Interviewer: What is the target, and where does the binder sit?

Designer: It is a GTP-binding protein from Persicimonas caeni. A helical minibinder of 67 residues lies across a site formed by a helical face, neighbouring strands and loops.

Interviewer: The target sequence is MVLCDPDDQLVEWSNQHHYRSAHEHDDQVSSVAFEWDRAFHGEKLQRWLRYFLMLNGAHIFRMKGIVAVDGMDTRMVFQGVHKLFEARSDQPWGDAPRRSQMVFIGRHLDEDVLVSSLEECLI

The starting binder is HEEEEEEEEMKRRFMRIMDMFERKAKKLTGKRKQEALMLLIQIIMAYFSGDYEGAKEYIKELEAVLQ

The two are predicted to dock like this:
């Protein structure tokens, strides 16, 4: 549970935690957040992302990621708002720790499936 | 009909570039591989956004990187 997370959407999510539970029978809105101190295998990650968007893209309200990819010196950043998705490379990691963070808000998101499938893409 | 034709054409282009990446990217290393991977992910994002013009531009760039 991330009720005390200072992340903007996680603070909003914690305020709406009862909302998600109350709507689980009708809407099944989910908010999930992940963090790893490991890099992703790039080819596995792109394949995961393709299947994820194929299956869930129409149900995503918001997504955001800052991702460390093995062999890339820069951060991969992706984001999505209501079916509009984009990715870019922004700045070098430099001396910063390579830490990946992902947040997804949408309908019918299964946290256990998401985390297990993403962990298979870690180096 | 035009929307359906455009969607089918873009699906074919999307599938073709995914296949080309799978066949050719394993021979890439270093900076070219990073560039190819980033372009592929941008194609995926544009395609699922329905941004077909953006997807076409990224596909052209990726084709150049792959060969």
């Amino acid at each position: 549970m991330v009720l005390c997370d200072p992340d903007d959407q996680l603070v909003e999510w914690s305020n709406q935690h009862h909302y998600r539970s109350a709507h689980e029978h009708d809407d099944q809105v989910s908010s999930v957040a992940f963090e790893w101190d490991r890099a992703f295998h790039g080819e596995k990650l792109q394949r995961w992302l393709r299947y994820f968007l194929m299956l869930n893209g129409a149900h995503i309200f918001r997504m955001k990621g800052i991702v460390a990819v093995d062999g890339m010196d820069t951060r991969m950043v992706f984001q999505g708002v209501h079916k509009l998705f984009e990715a870019r490379s922004d700045q070098p990691w430099g001396d910063a720790p390579r830490r990946s963070q992902m947040v997804f808000i949408g309908r019918h998101l299964d946290e256990d499936v998401l985390v297990s499938s993403l962990e298979e893409c870690l180096i | 009909h035009e929307e359906e034709e455009e969607e089918e054409e873009m699906k074919r282009r999307f599938m073709r570039i995914m296949d080309m990446f799978e066949r050719k990217a394993k021979k890439l290393t270093g900076k070219r591989k990073q560039e190819a991977l980033m372009l592929l992910i941008q194609i995926i994002m544009a395609y699922f956004s329905g941004d077909y013009e953006g997807a076409k531009e990224y596909i052209k760039e990726l084709e150049a990187v792959l060969q």

How firm is the evidence?

Designer: Every structure and binding effect here, however plausible, is computed rather than measured.

Interviewer: What does the binder substitution Met18Gln do?

Designer: Met18, in the first helix, rests against target Arg50. The substitution is predicted to boost binding, and this mutant becomes the working design. Glutamine keeps the contact, and its polar tip may suit a charged neighbour better.

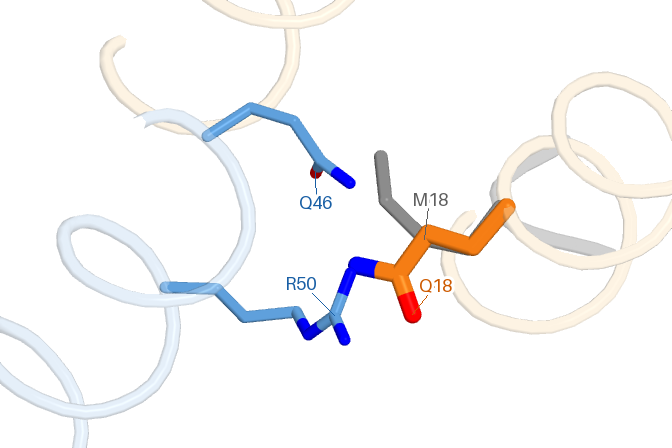
Met18Gln beside target Gln46 and Arg50, with the old side chain gray, the new one orange and target residues blue. In every panel, a dashed line is a polar contact in that particular model; some don't hold up in repeat predictions, and the text doesn't count them.

Interviewer: What about Leu37Tyr, in the second helix?

Designer: Leu37 lies against target Gly42 and Gln46. The mutant ranks far lower. Tyrosine touches Gly42 and Glu43 instead, and binder Phe21 loses Glu43. The ring is probably too bulky so near the target's backbone.

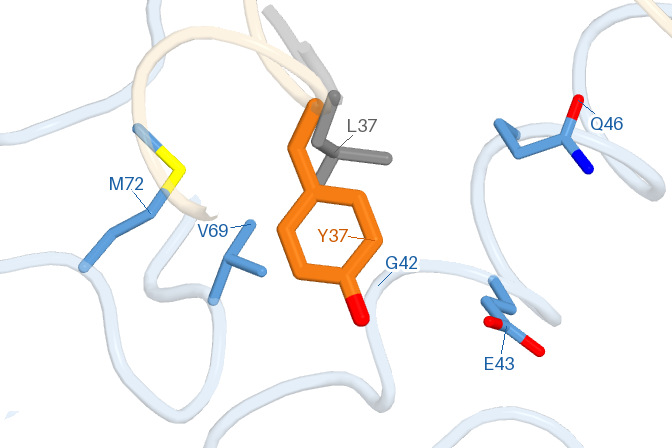
Leu37Tyr near target Gly42, Glu43 and Gln46.

Interviewer: And Leu37His?

Designer: Replacing the same leucine, histidine makes a much poorer predicted binder. It also trades target Gln46 for Glu43, suggesting that even a smaller ring fits badly.

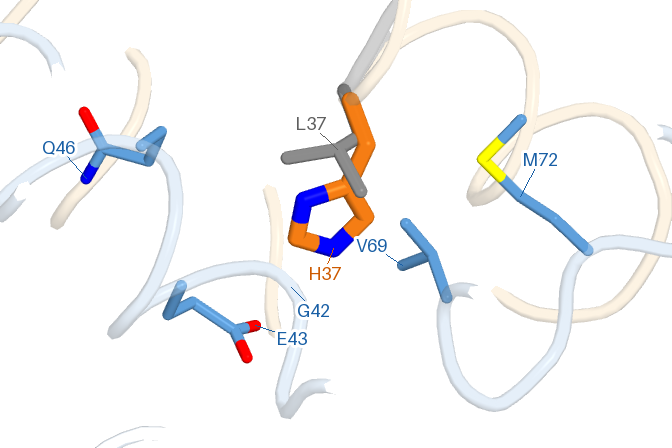
Leu37His near target Gly42, Glu43 and Gln46.

Interviewer: How does Ile41Phe fare?

Designer: Ile41 sits against target Gln46 and Met76. The ranking is about the same, so isoleucine stays. Phenylalanine additionally reaches target Leu45 and Leu49, but binder Leu37 and Met45 lose some packing, which may cancel the gain.

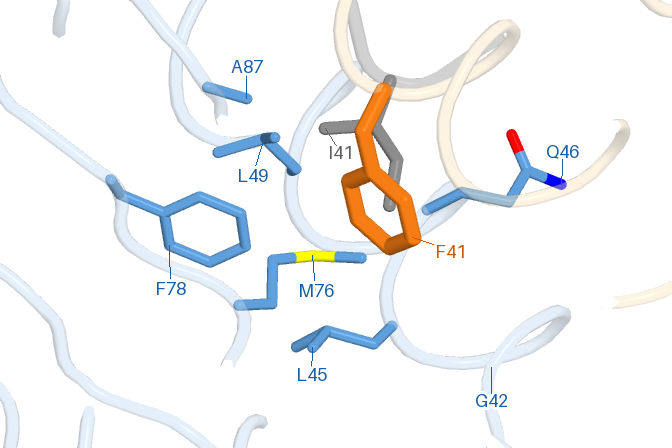
Ile41Phe among target Leu45, Gln46, Leu49 and Met76.

Interviewer: What happens with Met38Leu?

Designer: Met38 spans target Met76, Ala87, Arg88 and Ser89. Predicted binding hardly moves, and methionine is kept. Leucine retains only Arg88, so the full reach appears dispensable.

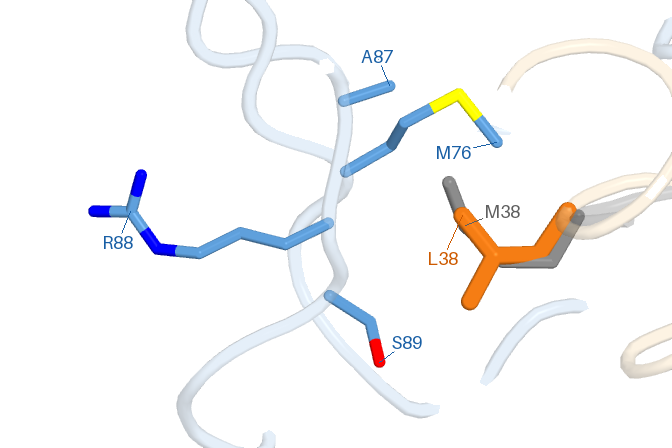
Met38Leu beside target Met76, Ala87, Arg88 and Ser89.

Interviewer: And Glu22Ala, in the first helix?

Designer: Glu22 forms a salt bridge with target Arg47 but also lies near the like charge of Glu43. The mutant ranks level and is set aside. Alanine makes no lasting contact; perhaps removing both an attraction and a repulsion evens out.

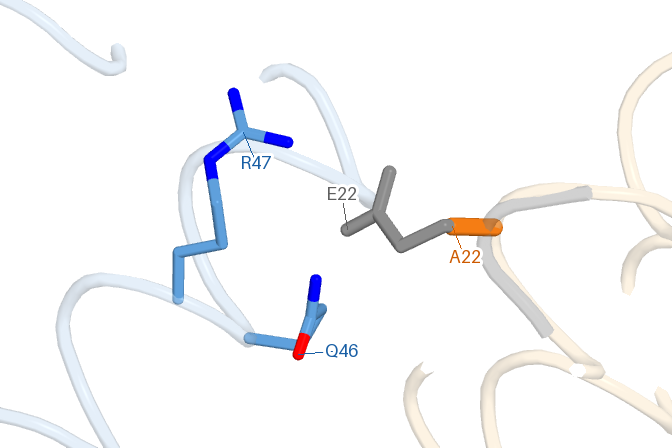
Glu22Ala near target Gln46 and Arg47.

Interviewer: What does Met20Leu change?

Designer: Met20, also in the first helix, has no consistent contact with the target. The modelled interface holds steady, and the substitution is not adopted. Leucine stays clear of the target too, which probably explains the indifference.

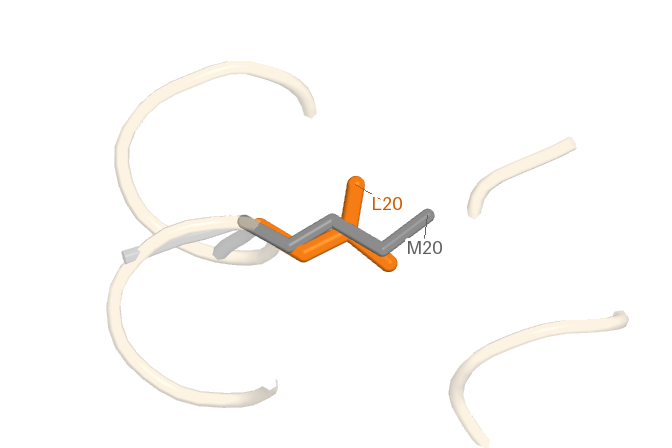
Met20Leu, with no target residue close enough to draw.

Interviewer: How about Ile41Asn?

Designer: This removes the isoleucine against target Gln46 and Met76. It is predicted to diminish binding sharply, and no reliable bound arrangement emerges. Since phenylalanine is tolerated, the position seems to need a hydrophobic side chain more than an exact shape.

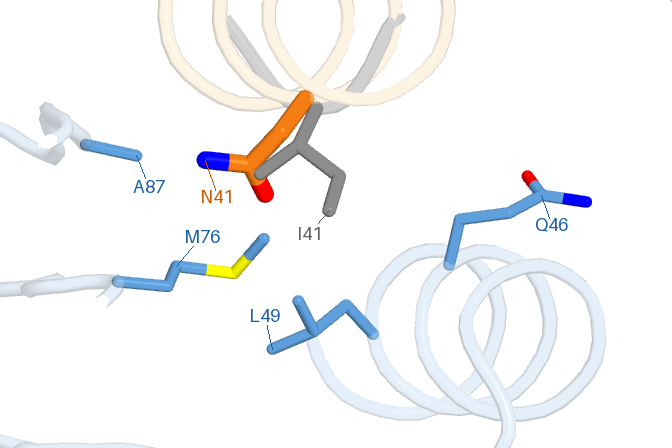
Ile41Asn laid onto the earlier design's pose, near target Gln46, Leu49 and Met76.

Interviewer: What of Glu22Gln?

Designer: The glutamate between target Arg47 and Glu43 loses its charge. The mutant is an equivalent predicted binder, so glutamate stays. Glutamine holds no persistent contact, again suggesting that the salt bridge adds little overall.

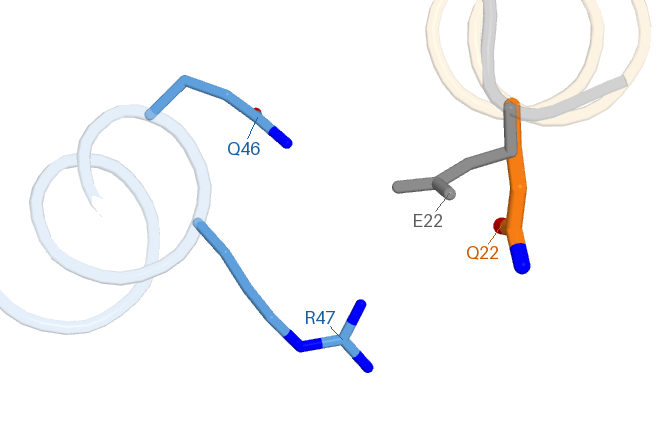
Glu22Gln near target Gln46 and Arg47.

Interviewer: And Lys33Ala?

Designer: Lys33, in the second helix, forms a salt bridge with target Glu43. The modelled interface deteriorates. Alanine offers no replacement contact, and binder Met45 also slips off target Met63. This charge pair probably helps secure the helix.

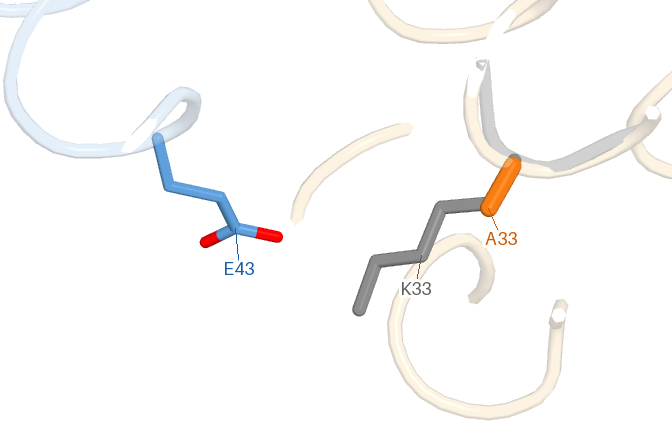
Lys33Ala opposite target Glu43.

Interviewer: What does Met45Gln do?

Designer: Met45, further along that helix, nestles among target Leu49, Met63, Phe78, Phe85, Glu86 and Ala87. The mutant ranks far lower, and its placement on the target becomes uncertain. Burying an amide in this largely hydrophobic pocket is probably costly.

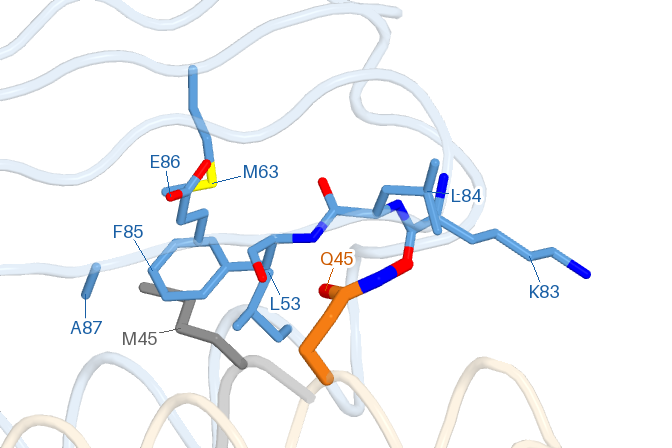
Met45Gln near target Met63, Phe85, Glu86 and Ala87.

Interviewer: How does Glu22Asp compare?

Designer: It shortens the acid paired with target Arg47. Predicted binding is essentially unchanged, and glutamate remains. Aspartate only grazes target Gln46 and Arg47, consistent with a permissive position.

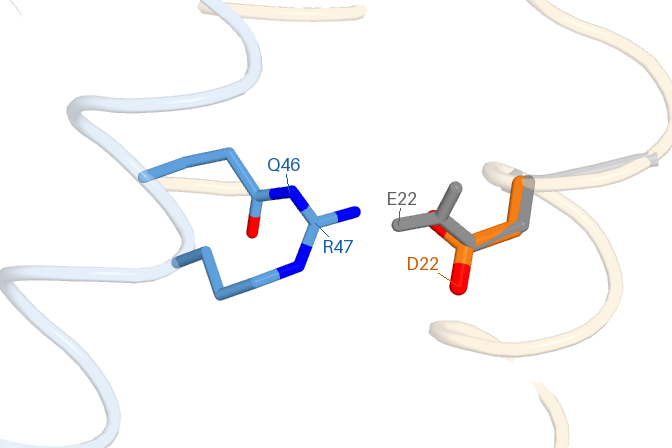
Glu22Asp near target Gln46 and Arg47.

Interviewer: What about Leu40Asn?

Designer: Leu40, in the second helix, leans on target Gln46. The modelled interface improves, and this mutant, which also carries Gln18, becomes the working design. Asparagine hydrogen-bonds to Gln46, and pairing the amides plausibly accounts for the gain. Other shifts may contribute: binder Glu22 gains a salt bridge with target Arg50 and binder Ile41 reaches target Leu49, though binder Phe21 leaves Glu43.

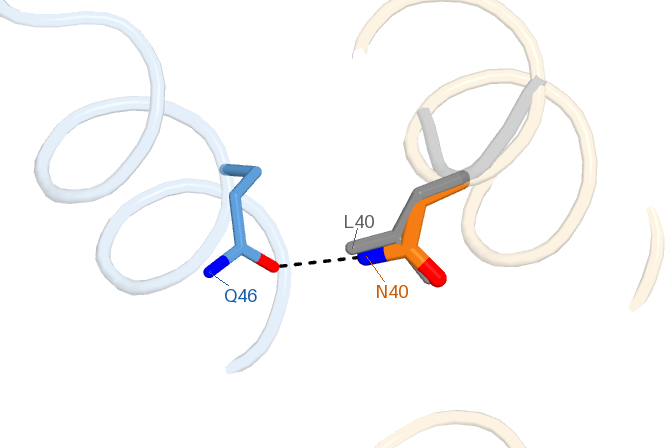
Leu40Asn beside target Gln46.

Interviewer: And Met45Asn on that background?

Designer: Met45 still fills the pocket around target Leu49, Met63 and Phe78. The mutant is a poorer predicted binder. Asparagine touches only target Phe85 and Glu86, and binder Phe48 loses Phe85. As with glutamine, an amide seems a weak stand-in for methionine.

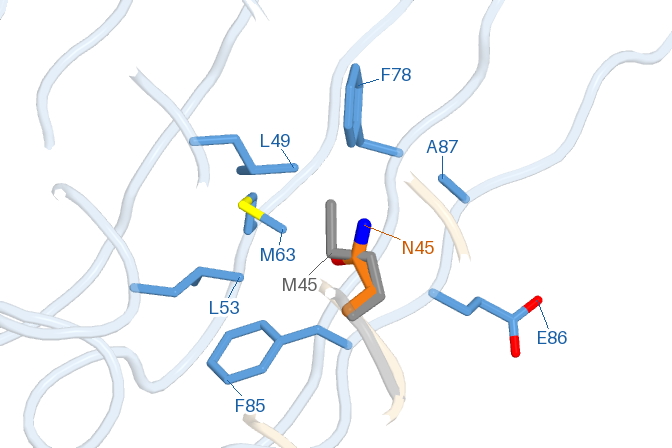
Met45Asn among target Leu49, Met63, Phe78, Phe85 and Glu86.

Interviewer: What happens with Leu37Ile?

Designer: This reshapes the side chain against target Gly42 and Gln46. The mutant ranks about equally, so leucine stays. Isoleucine keeps only Gly42, but a compact aliphatic group apparently suffices.

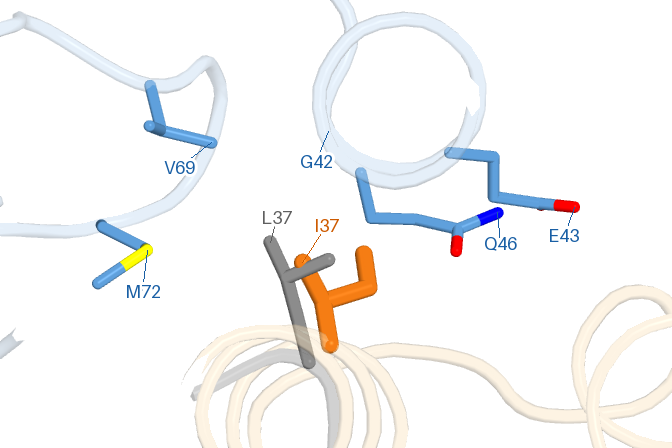
Leu37Ile near target Gly42 and Gln46.

Interviewer: And Leu37Gln?

Designer: Swapping that leucine for an amide is predicted to diminish binding. The new residue makes a backbone hydrogen bond with target Gln46 and touches Met72, but leaves Gly42, and binder Lys33 loses its bridge to Glu43. The new bond apparently cannot make up for those losses.

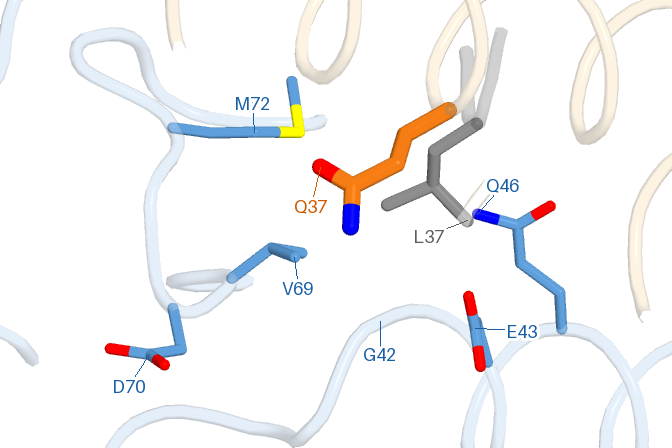
Leu37Gln near target Gly42, Glu43, Gln46 and Met72.

Interviewer: How does Phe14Lys fare?

Designer: Phe14, in the first helix, lies against target Arg50. The modelled interface deteriorates severely. Lysine finds no stable partner, and binder Gln18 loses Arg50 as well. An aromatic face can pack well against arginine, whereas another positive charge is probably repelled.

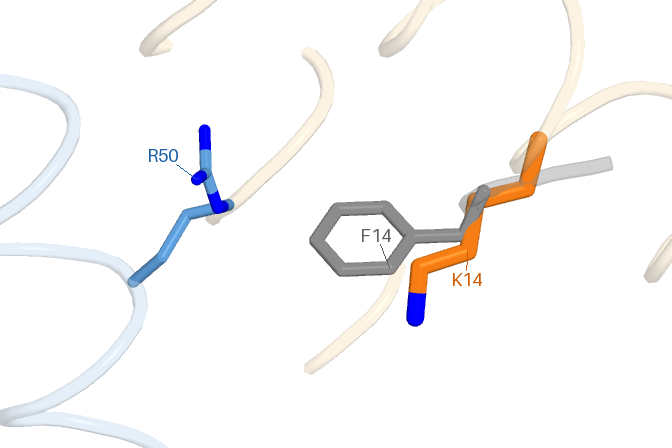
Phe14Lys beside target Arg50.

Interviewer: What does Phe48Tyr do?

Designer: Phe48, in the second helix, covers target Leu53, Met54 and Phe85. The mutant is a comparable predicted binder and is not carried forward. Tyrosine keeps those partners, so its hydroxyl seems to be accommodated without benefit.

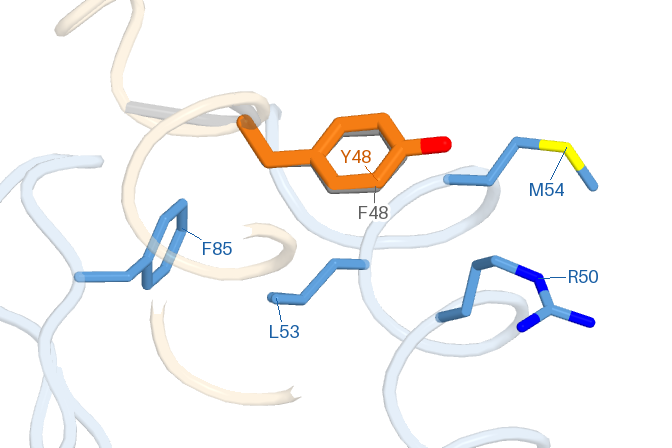
Phe48Tyr against target Leu53, Met54 and Phe85.

Interviewer: And Met38Phe?

Designer: Met38 stretches from target Met76 to Ala87, Arg88 and Ser89. The mutant ranks lower. Phenylalanine loses Met76, and binder Gln42 loses its hydrogen bond to the backbone of target Ala87. Leucine gives up Met76 without penalty, so the likelier cause is the rigid ring disturbing that neighbouring bond.

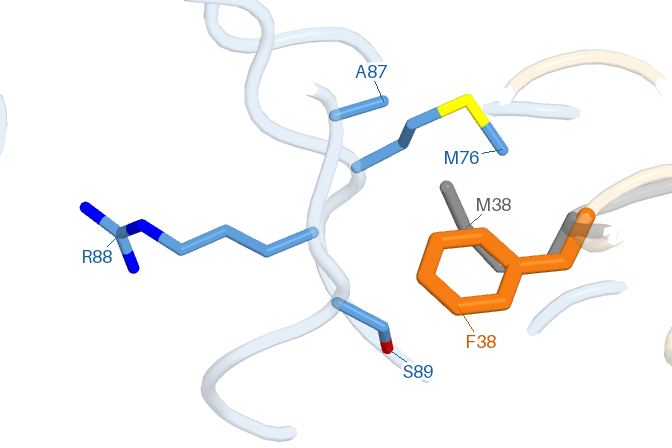
Met38Phe beside target Met76, Ala87, Arg88 and Ser89.

Interviewer: Which design comes out best overall?

Designer: The one combining Met18Gln and Leu40Asn. It ranks higher than the start, and its interface is predicted with confidence, with Gln18 hydrogen-bonding to target Arg50 and Asn40 to target Gln46.

Its sequence is HEEEEEEEEMKRRFMRIQDMFERKAKKLTGKRKQEALMLNIQIIMAYFSGDYEGAKEYIKELEAVLQ

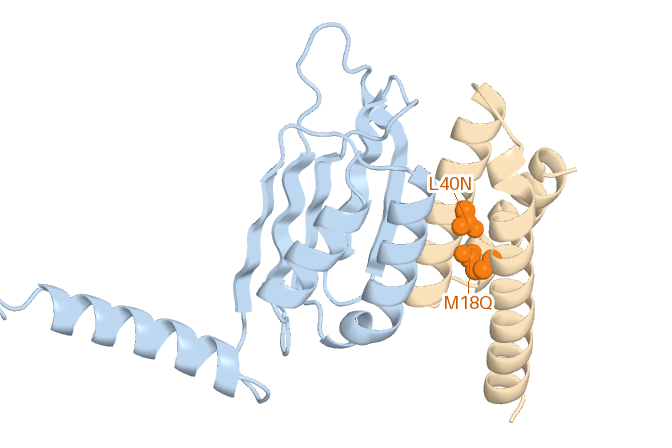
The final complex, with the target pale blue, the binder pale orange and side chains that differ from the start as orange spheres.

Interviewer: So what does this target want from a binder?

Designer: The predictions favor a hydrophobic core on the binder's second helix: methionine at 45 for the pocket by target Met63 and Phe78, isoleucine or phenylalanine at 41, and leucine or isoleucine at 37 against target Gly42. Binder position 48 accepts phenylalanine or tyrosine, and 38 methionine or leucine.

Around that core, they favor binder Phe14 and Gln18 against target Arg50, Asn40 paired with target Gln46, and Lys33 opposite target Glu43. Binder Gln42 and Ser49 hydrogen-bond to the target's strand backbone, though neither is varied, and positions 20 and 22 look forgiving. The predictions argue against rings at binder positions 37 and 38, amides at 37, 41 and 45, a positive charge at 14, and removing the lysine at 33.